Researcher: How does a small helical protein grip a surface where nonpolar side chains lie among flexible, positively charged lysines and arginines? That is the problem posed by large ribosomal subunit protein uL24 from Caulobacter vibrioides.

The target sequence is: MAAKIKKGDRVVVLAGKDKGKQGSVLQVLPKDNRVVVEGVNMVSRHTKPTQADPQGGIKNKEAALHVSNVAVVDSNGKPTRVGFKIEGDKKVRVAKTTGEVING

The starting 66-residue minibinder is: DYYSYLGYSKEDSKAMDYYFDLIKAAPAKEALRYLEEFERKMPDPKYKWMVDILRGIVEDKIEEEQ

Predicted structure:
Amino acid sequence: MAAKIKKGDRVVVLAGKDKGKQGSVLQVLPKDNRVVVEGVNMVSRHTKPTQADPQGGIKNKEAALHVSNVAVVDSNGKPTRVGFKIEGDKKVRVAKTTGEVING
Amino acid sequence: DYYSYLGYSKEDSKAMDYYFDLIKAAPAKEALRYLEEFERKMPDPKYKWMVDILRGIVEDKIEEEQ
């Protein structure tokens, strides 16, 4: 599952509070089958004021979400499953909706 | 919203949510039955991507249980 999604892929959230949101994958956590997506699953982090950051306060950050909750978006903006095909002697990812290679 | 952008009704979105949750929570045999039920209720080709997404989840469950 996680090997099908790579950093930089455009994905859409399929369910939950962020359903319908799209963003680029910032990080993949393959052992946990989770990904971090730009602008998705925002959580608040409490930051204490310091001399280096005297304003401190609550800051927002993307939390990881399970790969089953997202789908890669194809070139037409539609959710797709990721498949594989052999081009020459290497295995490449393809969007099953369009058959196009995904490079990410 | 994104589903409206793709041309789907609010009811279609809720149906996808319902089956998404059922399939994710169920063991593989039950998840497969839910997928088949979804396919029967949503036969129009415009729902094919929804079916394909749910089928991928079911297939992953089958592999994990074997």
């Amino acid at each position: 599952m996680a090997a099908k999604i790579k950093k930089g892929d455009r994905v859409v959230v399929l369910a939950g509070k962020d359903k319908g949101k799209q963003g680029s994958v910032l990080q993949v956590l393959p052992k946990d089958n989770r990904v971090v997506v730009e602008g998705v699953n925002m959580v608040s982090r409490h930051t204490k004021p310091t001399q280096a950051d005297p304003q401190g306060g609550i800051k927002n950050k993307e939390a990881a979400l399970h790969v089953s909750n997202v789908a890669v978006v194809d070139s037409n903006g539609k959710p797709t499953r990721v498949g594989f095909k052999i081009e020459g002697d290497k295995k490449v990812r393809v969007a099953k909706t369009t058959g196009e290679v995904i490079n990410g | 919203d994104y589903y409206s952008y793709l041309g789907y009704s609010k009811e279609d979105s809720k149906a996808m949510d319902y089956y998404f949750d059922l399939i994710k929570a169920a063991p593989a045999k039950e998840a497969l039955r839910y997928l088949e039920e979804f396919e029967r209720k949503m036969p129009d080709p415009k729902y094919k991507w929804m079916v394909d997404i749910l089928r991928g989840i079911v297939e992953d469950k089958i592999e994990e249980e074997q």

Modeller: All structures and binding effects here are computed predictions, plausible guesses rather than measurements. Each variant is compared with the template, the best design so far. Residues belong to the binder unless I assign them to the target.

Researcher: Give me a call on Tyr5→Met/Asp17→Ala: keep, cut, or indifferent?

Modeller: Cut; predicted binding worsens. Asp17 in helix 2 forms a salt bridge with target Lys19, while Tyr5 in helix 1 only grazes target Asn76. The variant has no reliable placement on the target. Removing the carboxylate is the likelier cause, though the two replacements are not separated.

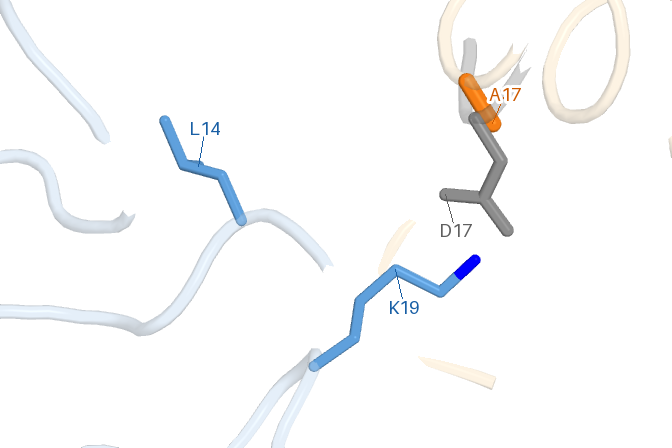
Asp17→Ala near target Leu14 and Lys19, with the old side chain gray, the new one orange and target residues blue. Dashes in these pictures mark polar contacts in a single prediction; a bond that most other predictions lack is treated as absent in the text.

Researcher: Does Tyr3→Gln/Arg55→Glu strengthen binding?

Modeller: Yes, it is predicted to, and this becomes the template. Gln3 in helix 1 rests against target Lys19 as tyrosine does, and adds a hydrogen bond. In helix 4, Arg55 has no steady partner, whereas Glu55 forms a salt bridge with target Arg81, plausibly turning repulsion into attraction. Tyr2 and Asp52 gain hydrogen bonds to target Leu14 and Arg81 respectively, while Ser13 loses one to target Lys19. Either replacement could supply the benefit.

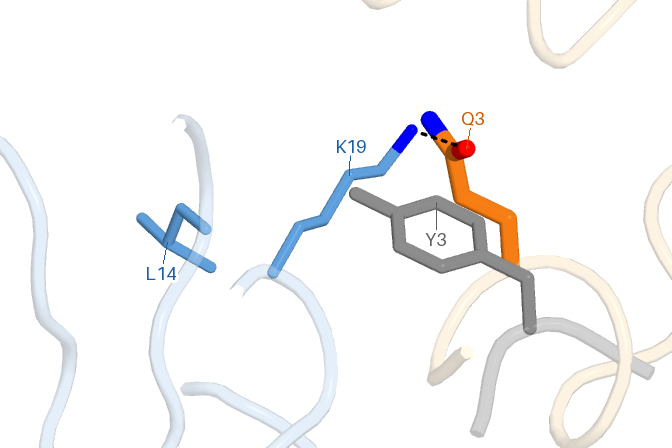
Tyr3→Gln beside target Leu14 and Lys19.

Researcher: What is the expected outcome of Ser4→Glu/Trp49→Phe?

Modeller: Probably greatly diminished binding. Trp49 in helix 4 lies against target Lys78 and Pro79, and Ser4 in helix 1 makes no lasting contact. A smaller ring or a new charge could upset the fit, but without a dependable model of the complex the cause stays open.

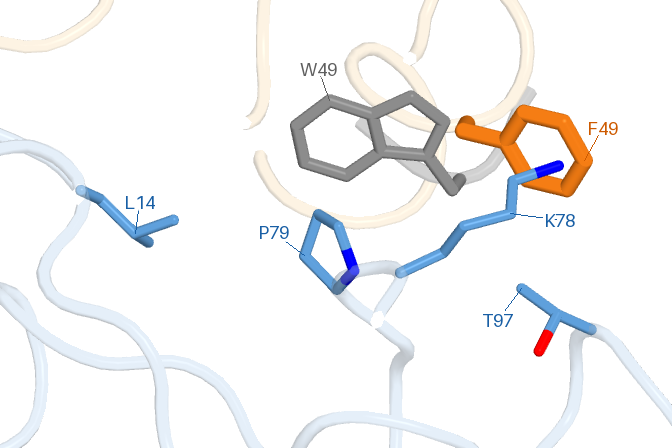
Trp49→Phe with target Leu14, Lys78, Pro79 and Thr97.

Researcher: Does Lys46→Glu/Gly56→Trp improve binding, or is it a liability?

Modeller: It's a severe predicted liability, with no clear binding mode. Both positions are in helix 4, where Lys46 has no steady target contact and Gly56 just brushes target Arg81. Glycine allows a close approach, so a bulky indole there may hold the helix away.

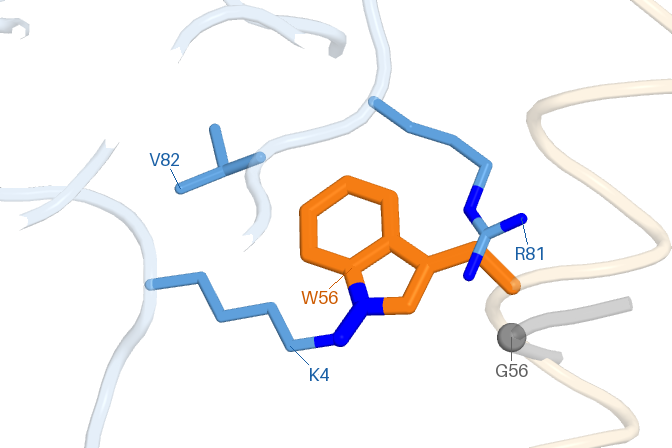
Gly56→Trp near target Lys4, Arg81 and Val82.

Researcher: Is the binder worse than the template after Gln3→Glu/Phe20→Tyr?

Modeller: Yes, it is expected to bind far worse, and its placement becomes uncertain. Gln3 hydrogen-bonds to target Lys19, and Phe20 in helix 2 covers target Leu14 and Ala15. Glutamate seems compatible with lysine, so I suspect the cost of burying a hydroxyl against nonpolar residues, without excluding Glu3.

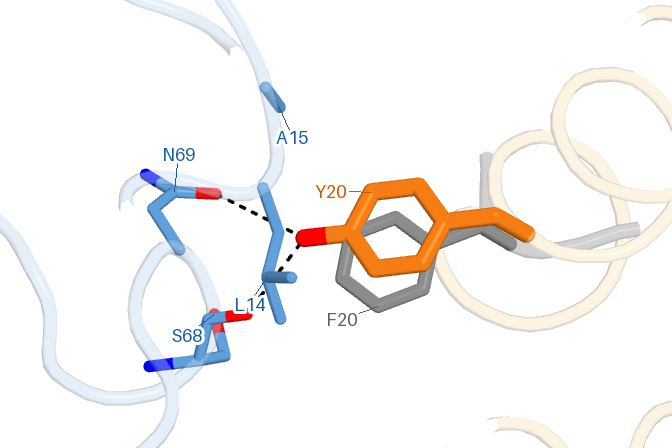
Phe20→Tyr with target Leu14, Ala15, Ser68 and Asn69.

Researcher: After Asp17→Asn/Lys24→Ala, does the binder attach better than before?

Modeller: No, it is modelled as attaching much less well, in no definite orientation. Helix 2 gives up polar anchors: neutral asparagine cannot reproduce the salt bridge from Asp17 to target Lys19, and alanine cannot make the hydrogen bond from Lys24 to target Asn69. Either loss may matter.

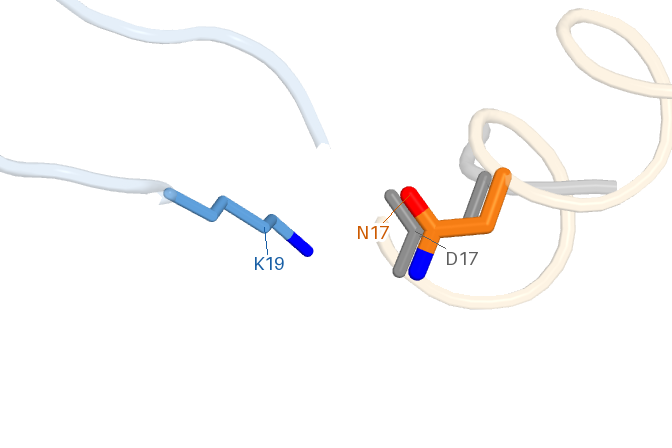
Asp17→Asn beside target Lys19, with the variant overlaid on the template's pose.

Researcher: Keep, cut, or indifferent on Gln3→Tyr/Tyr5→Glu?

Modeller: Keep; predicted binding improves, making this the template. The restored Tyr3 leans on target Lys19 without glutamine's hydrogen bond, and position 5 has no steady contact before or after. Asp1 gains a salbridge-forming partner in target Lys19, while Tyr2 loses its hydrogen bond to target Leu14 and Leu6 its packing against target Lys78. These exchanges don't clearly explain the gain, though added negative charge may suit a basic surface. Gln3 is evidently dispensable here, and Glu55 stays.

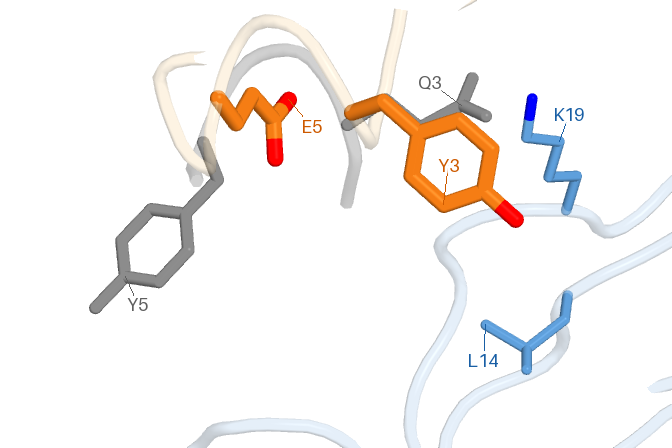
Gln3→Tyr/Tyr5→Glu with target Leu14 and Lys19.

Researcher: Does Tyr2→Pro/Lys24→Thr strengthen binding?

Modeller: No, computed binding gets much weaker, and no convincing complex emerges. Tyr2 in helix 1 spreads across target Val12, Leu14, Lys19, Gly20 and Pro79, a surface proline is unlikely to cover. Threonine is also probably too short to replace Lys24 in reaching target Asn69.

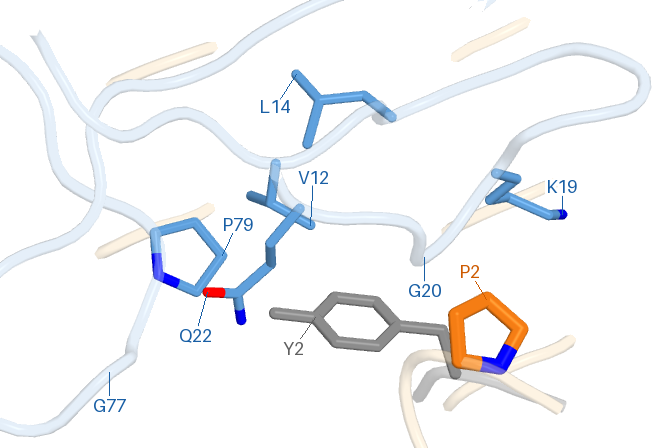
Tyr2→Pro among target residues including Val12, Leu14, Gly20 and Pro79.

Researcher: What outcome is expected from Asp12→Ser/Trp49→Phe?

Modeller: Probably improved binding, so both enter the template. Phe49 keeps tryptophan's packing against target Lys78 and Pro79, while position 12 in helix 2 has no stable contact either way. Loop residue Tyr8 now lies against target Lys78 and hydrogen-bonds to it, and Asp17 adds packing against target Lys19. Meanwhile Asp1 and Tyr3 let go of that Lys19, and Tyr2 of target Leu14.

Phe49 also appears in the poorly predicted variant with Ser4→Glu, so that result may reflect Glu4 or the earlier template. Neither pairing isolates the smaller ring's effect.

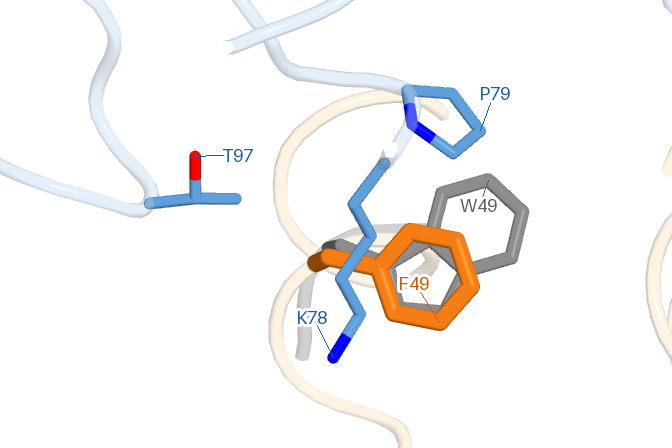
Trp49→Phe beside target Lys78, Pro79 and Thr97.

Researcher: Is Leu6→Gln/Asp52→Glu an improvement or a liability?

Modeller: A large liability, by prediction. Leu6 in helix 1 sits against target Lys78, which glutamine hardly reaches. Asp52 in helix 4 has packing and a backbone hydrogen bond with target Arg81, whereas Glu52 only skims target Arg81 and Thr97. The binder's first residues gain contacts, but Tyr8 loses target Lys78 and Lys24 loses target Ala15. The binder seems to shift even though its charge is unchanged.

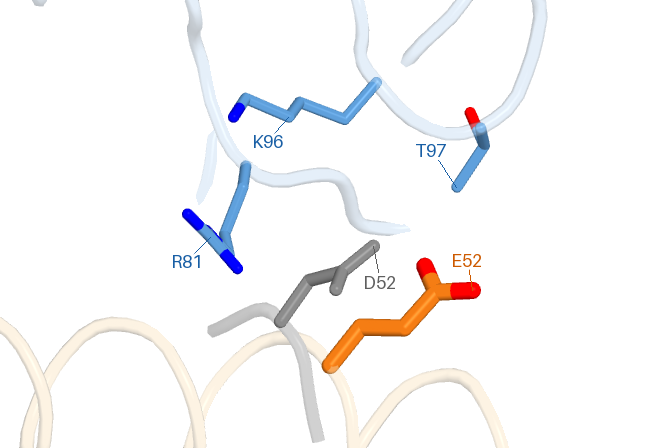
Asp52→Glu with target Arg81, Lys96 and Thr97.

Researcher: Does Phe20→Val/Ile53→Leu make a worse binder than the template?

Modeller: Yes, predicted binding is far worse, with no trustworthy docking. Phe20 covers target Leu14 and Ala15, and Ile53 in helix 4 fits against target Leu14, Pro79, Thr80 and Arg81. Valine is smaller than phenylalanine, and leucine branches differently from isoleucine. Both remain nonpolar, which suggests that this patch also demands the proper shape.

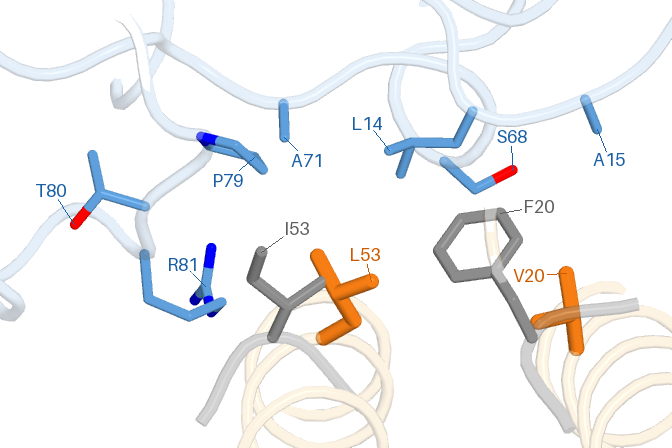
Phe20→Val/Ile53→Leu with target residues including Leu14, Ala15, Pro79 and Arg81.

Researcher: Could you say whether the binder attaches better after Lys24→Met/Glu59→Tyr?

Modeller: It is predicted to attach far less well. Met24 touches target Ser68 but lacks lysine's hydrogen bonds to target Ser68 and Asn69. In helix 4, Glu59 forms a salt bridge with target Arg81, whereas Tyr59 finds no steady partner, and Glu55 loses its bridge to that arginine too. The remaining packing apparently cannot compensate.

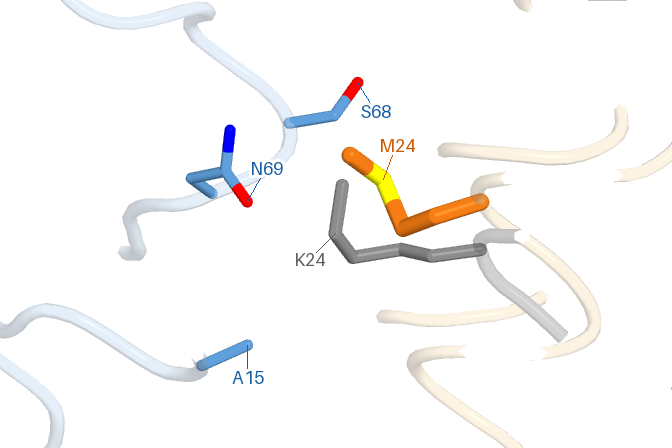
Lys24→Met near target Ala15, Ser68 and Asn69.

Researcher: What is your call on Tyr2→Trp/Phe20→Met?

Modeller: Cut; modelled binding worsens sharply, and the arrangement is unresolved. In this template, Tyr2 contacts target Val12, Gly20 and Pro79 and hydrogen-bonds to the backbone of target Gly77. Tryptophan is larger and lacks the hydroxyl, while flexible methionine may cover target Leu14 and Ala15 less well than a flat ring. Either could be responsible.

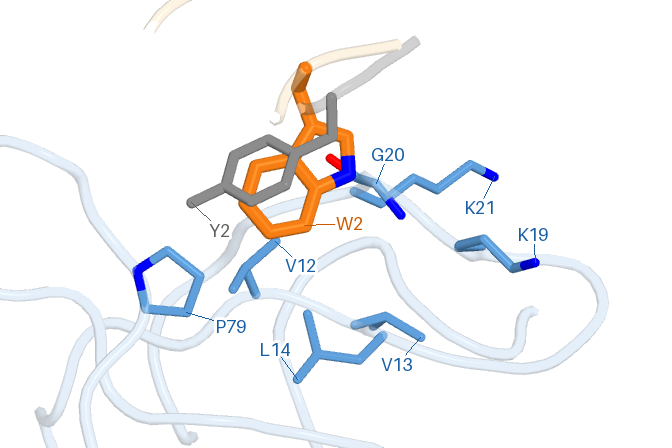
Tyr2→Trp overlaid on the template's pose, near target residues including Val12, Gly20 and Pro79.

Researcher: Does Pro27→Lys/Glu55→Arg strengthen binding?

Modeller: No, expected binding gets far weaker, without a settled bound position. Arg55 replaces the salt bridge to target Arg81 with a like charge. The starting design does dock with Arg55, however, so Lys27 may contribute. Pro27 has no steady target contact, but replacing it adds positive charge and may loosen its loop.

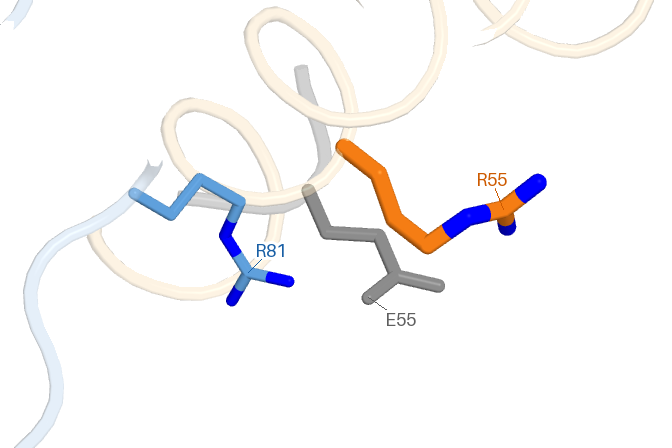
Glu55→Arg beside target Arg81.

Researcher: What should we expect from Leu6→Glu/Glu55→Asp?

Modeller: Probably much diminished binding. Glu6 trades leucine's packing against target Lys78 for a salt bridge, and Asp55 retains the bridge to target Arg81. Tyr3 regains target Lys19, but Tyr8 loses target Lys78 and Lys24 loses target Ala15. Those losses also accompany Gln6, suggesting that leucine against the lysine's hydrocarbon stem helps seat the binder. The shorter Asp55 may also carry a cost.

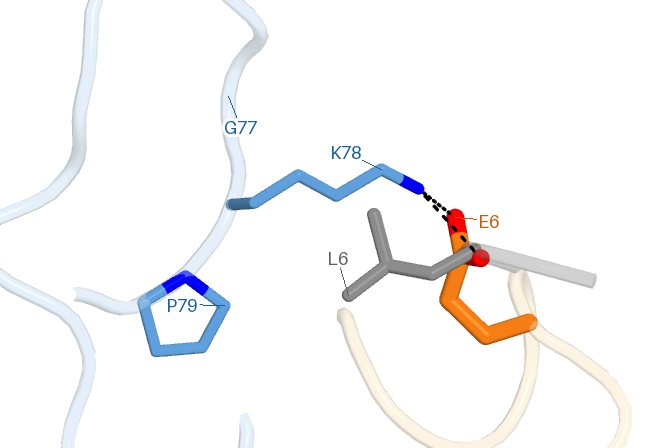
Leu6→Glu with target Gly77, Lys78 and Pro79.

Researcher: Does Asp17→Phe/Ile53→Met improve binding, or is it a liability?

Modeller: It's a major predicted liability, leaving no credible bound structure. Phenylalanine removes the salt bridge to target Lys19, and unbranched methionine may not match isoleucine's fit against target Leu14, Pro79, Thr80 and Arg81. Other variants at these positions also fare poorly, though always with a second replacement.

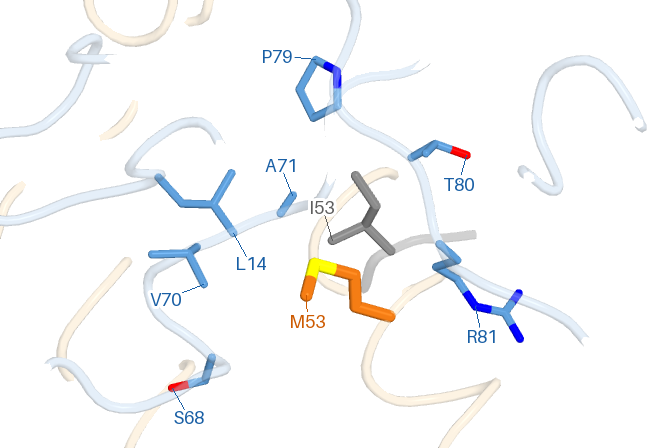
Ile53→Met among target residues including Leu14, Pro79, Thr80 and Arg81.

Researcher: Which design is best overall?

Modeller: The one carrying Tyr5→Glu/Asp12→Ser/Trp49→Phe/Arg55→Glu. It is predicted to bind far better than the start, with moderate confidence in its interface.

Its sequence is: DYYSELGYSKESSKAMDYYFDLIKAAPAKEALRYLEEFERKMPDPKYKFMVDILEGIVEDKIEEEQ

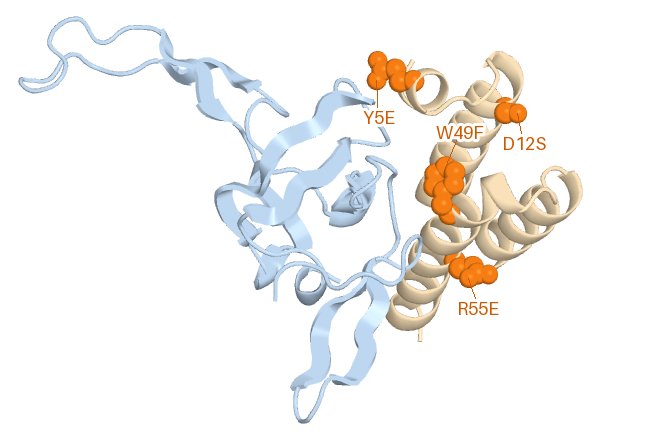
The final complex, with the target pale blue, the binder pale orange and side chains that differ from the start as orange spheres.

Researcher: What does this target want from a binder?

Modeller: The predictions favor a closely fitted nonpolar center bordered by acids, although paired replacements make each preference an inference. Aromatic Phe20 and branched Ile53 cover the patch around target Leu14. Tyr2, Leu6 and an aromatic ring at position 49 meet the target loop from Gly77 to Pro79, helped by Tyr8. Around them, Asp17 and Asp21 pair with target Lys19, while Asp52, Glu55 and Glu59 engage target Arg81. Lys24 supplies a long hydrogen-bond donor for target Ser68 and Asn69.

They disfavor removing the acids at 17, 55 or 59, losing the donor at 24, adding bulk at 56, and reshaping positions 2, 20 or 53. Nor do they favor an acid beside every lysine: at position 6, the preferred design keeps nonpolar packing over a new salt bridge.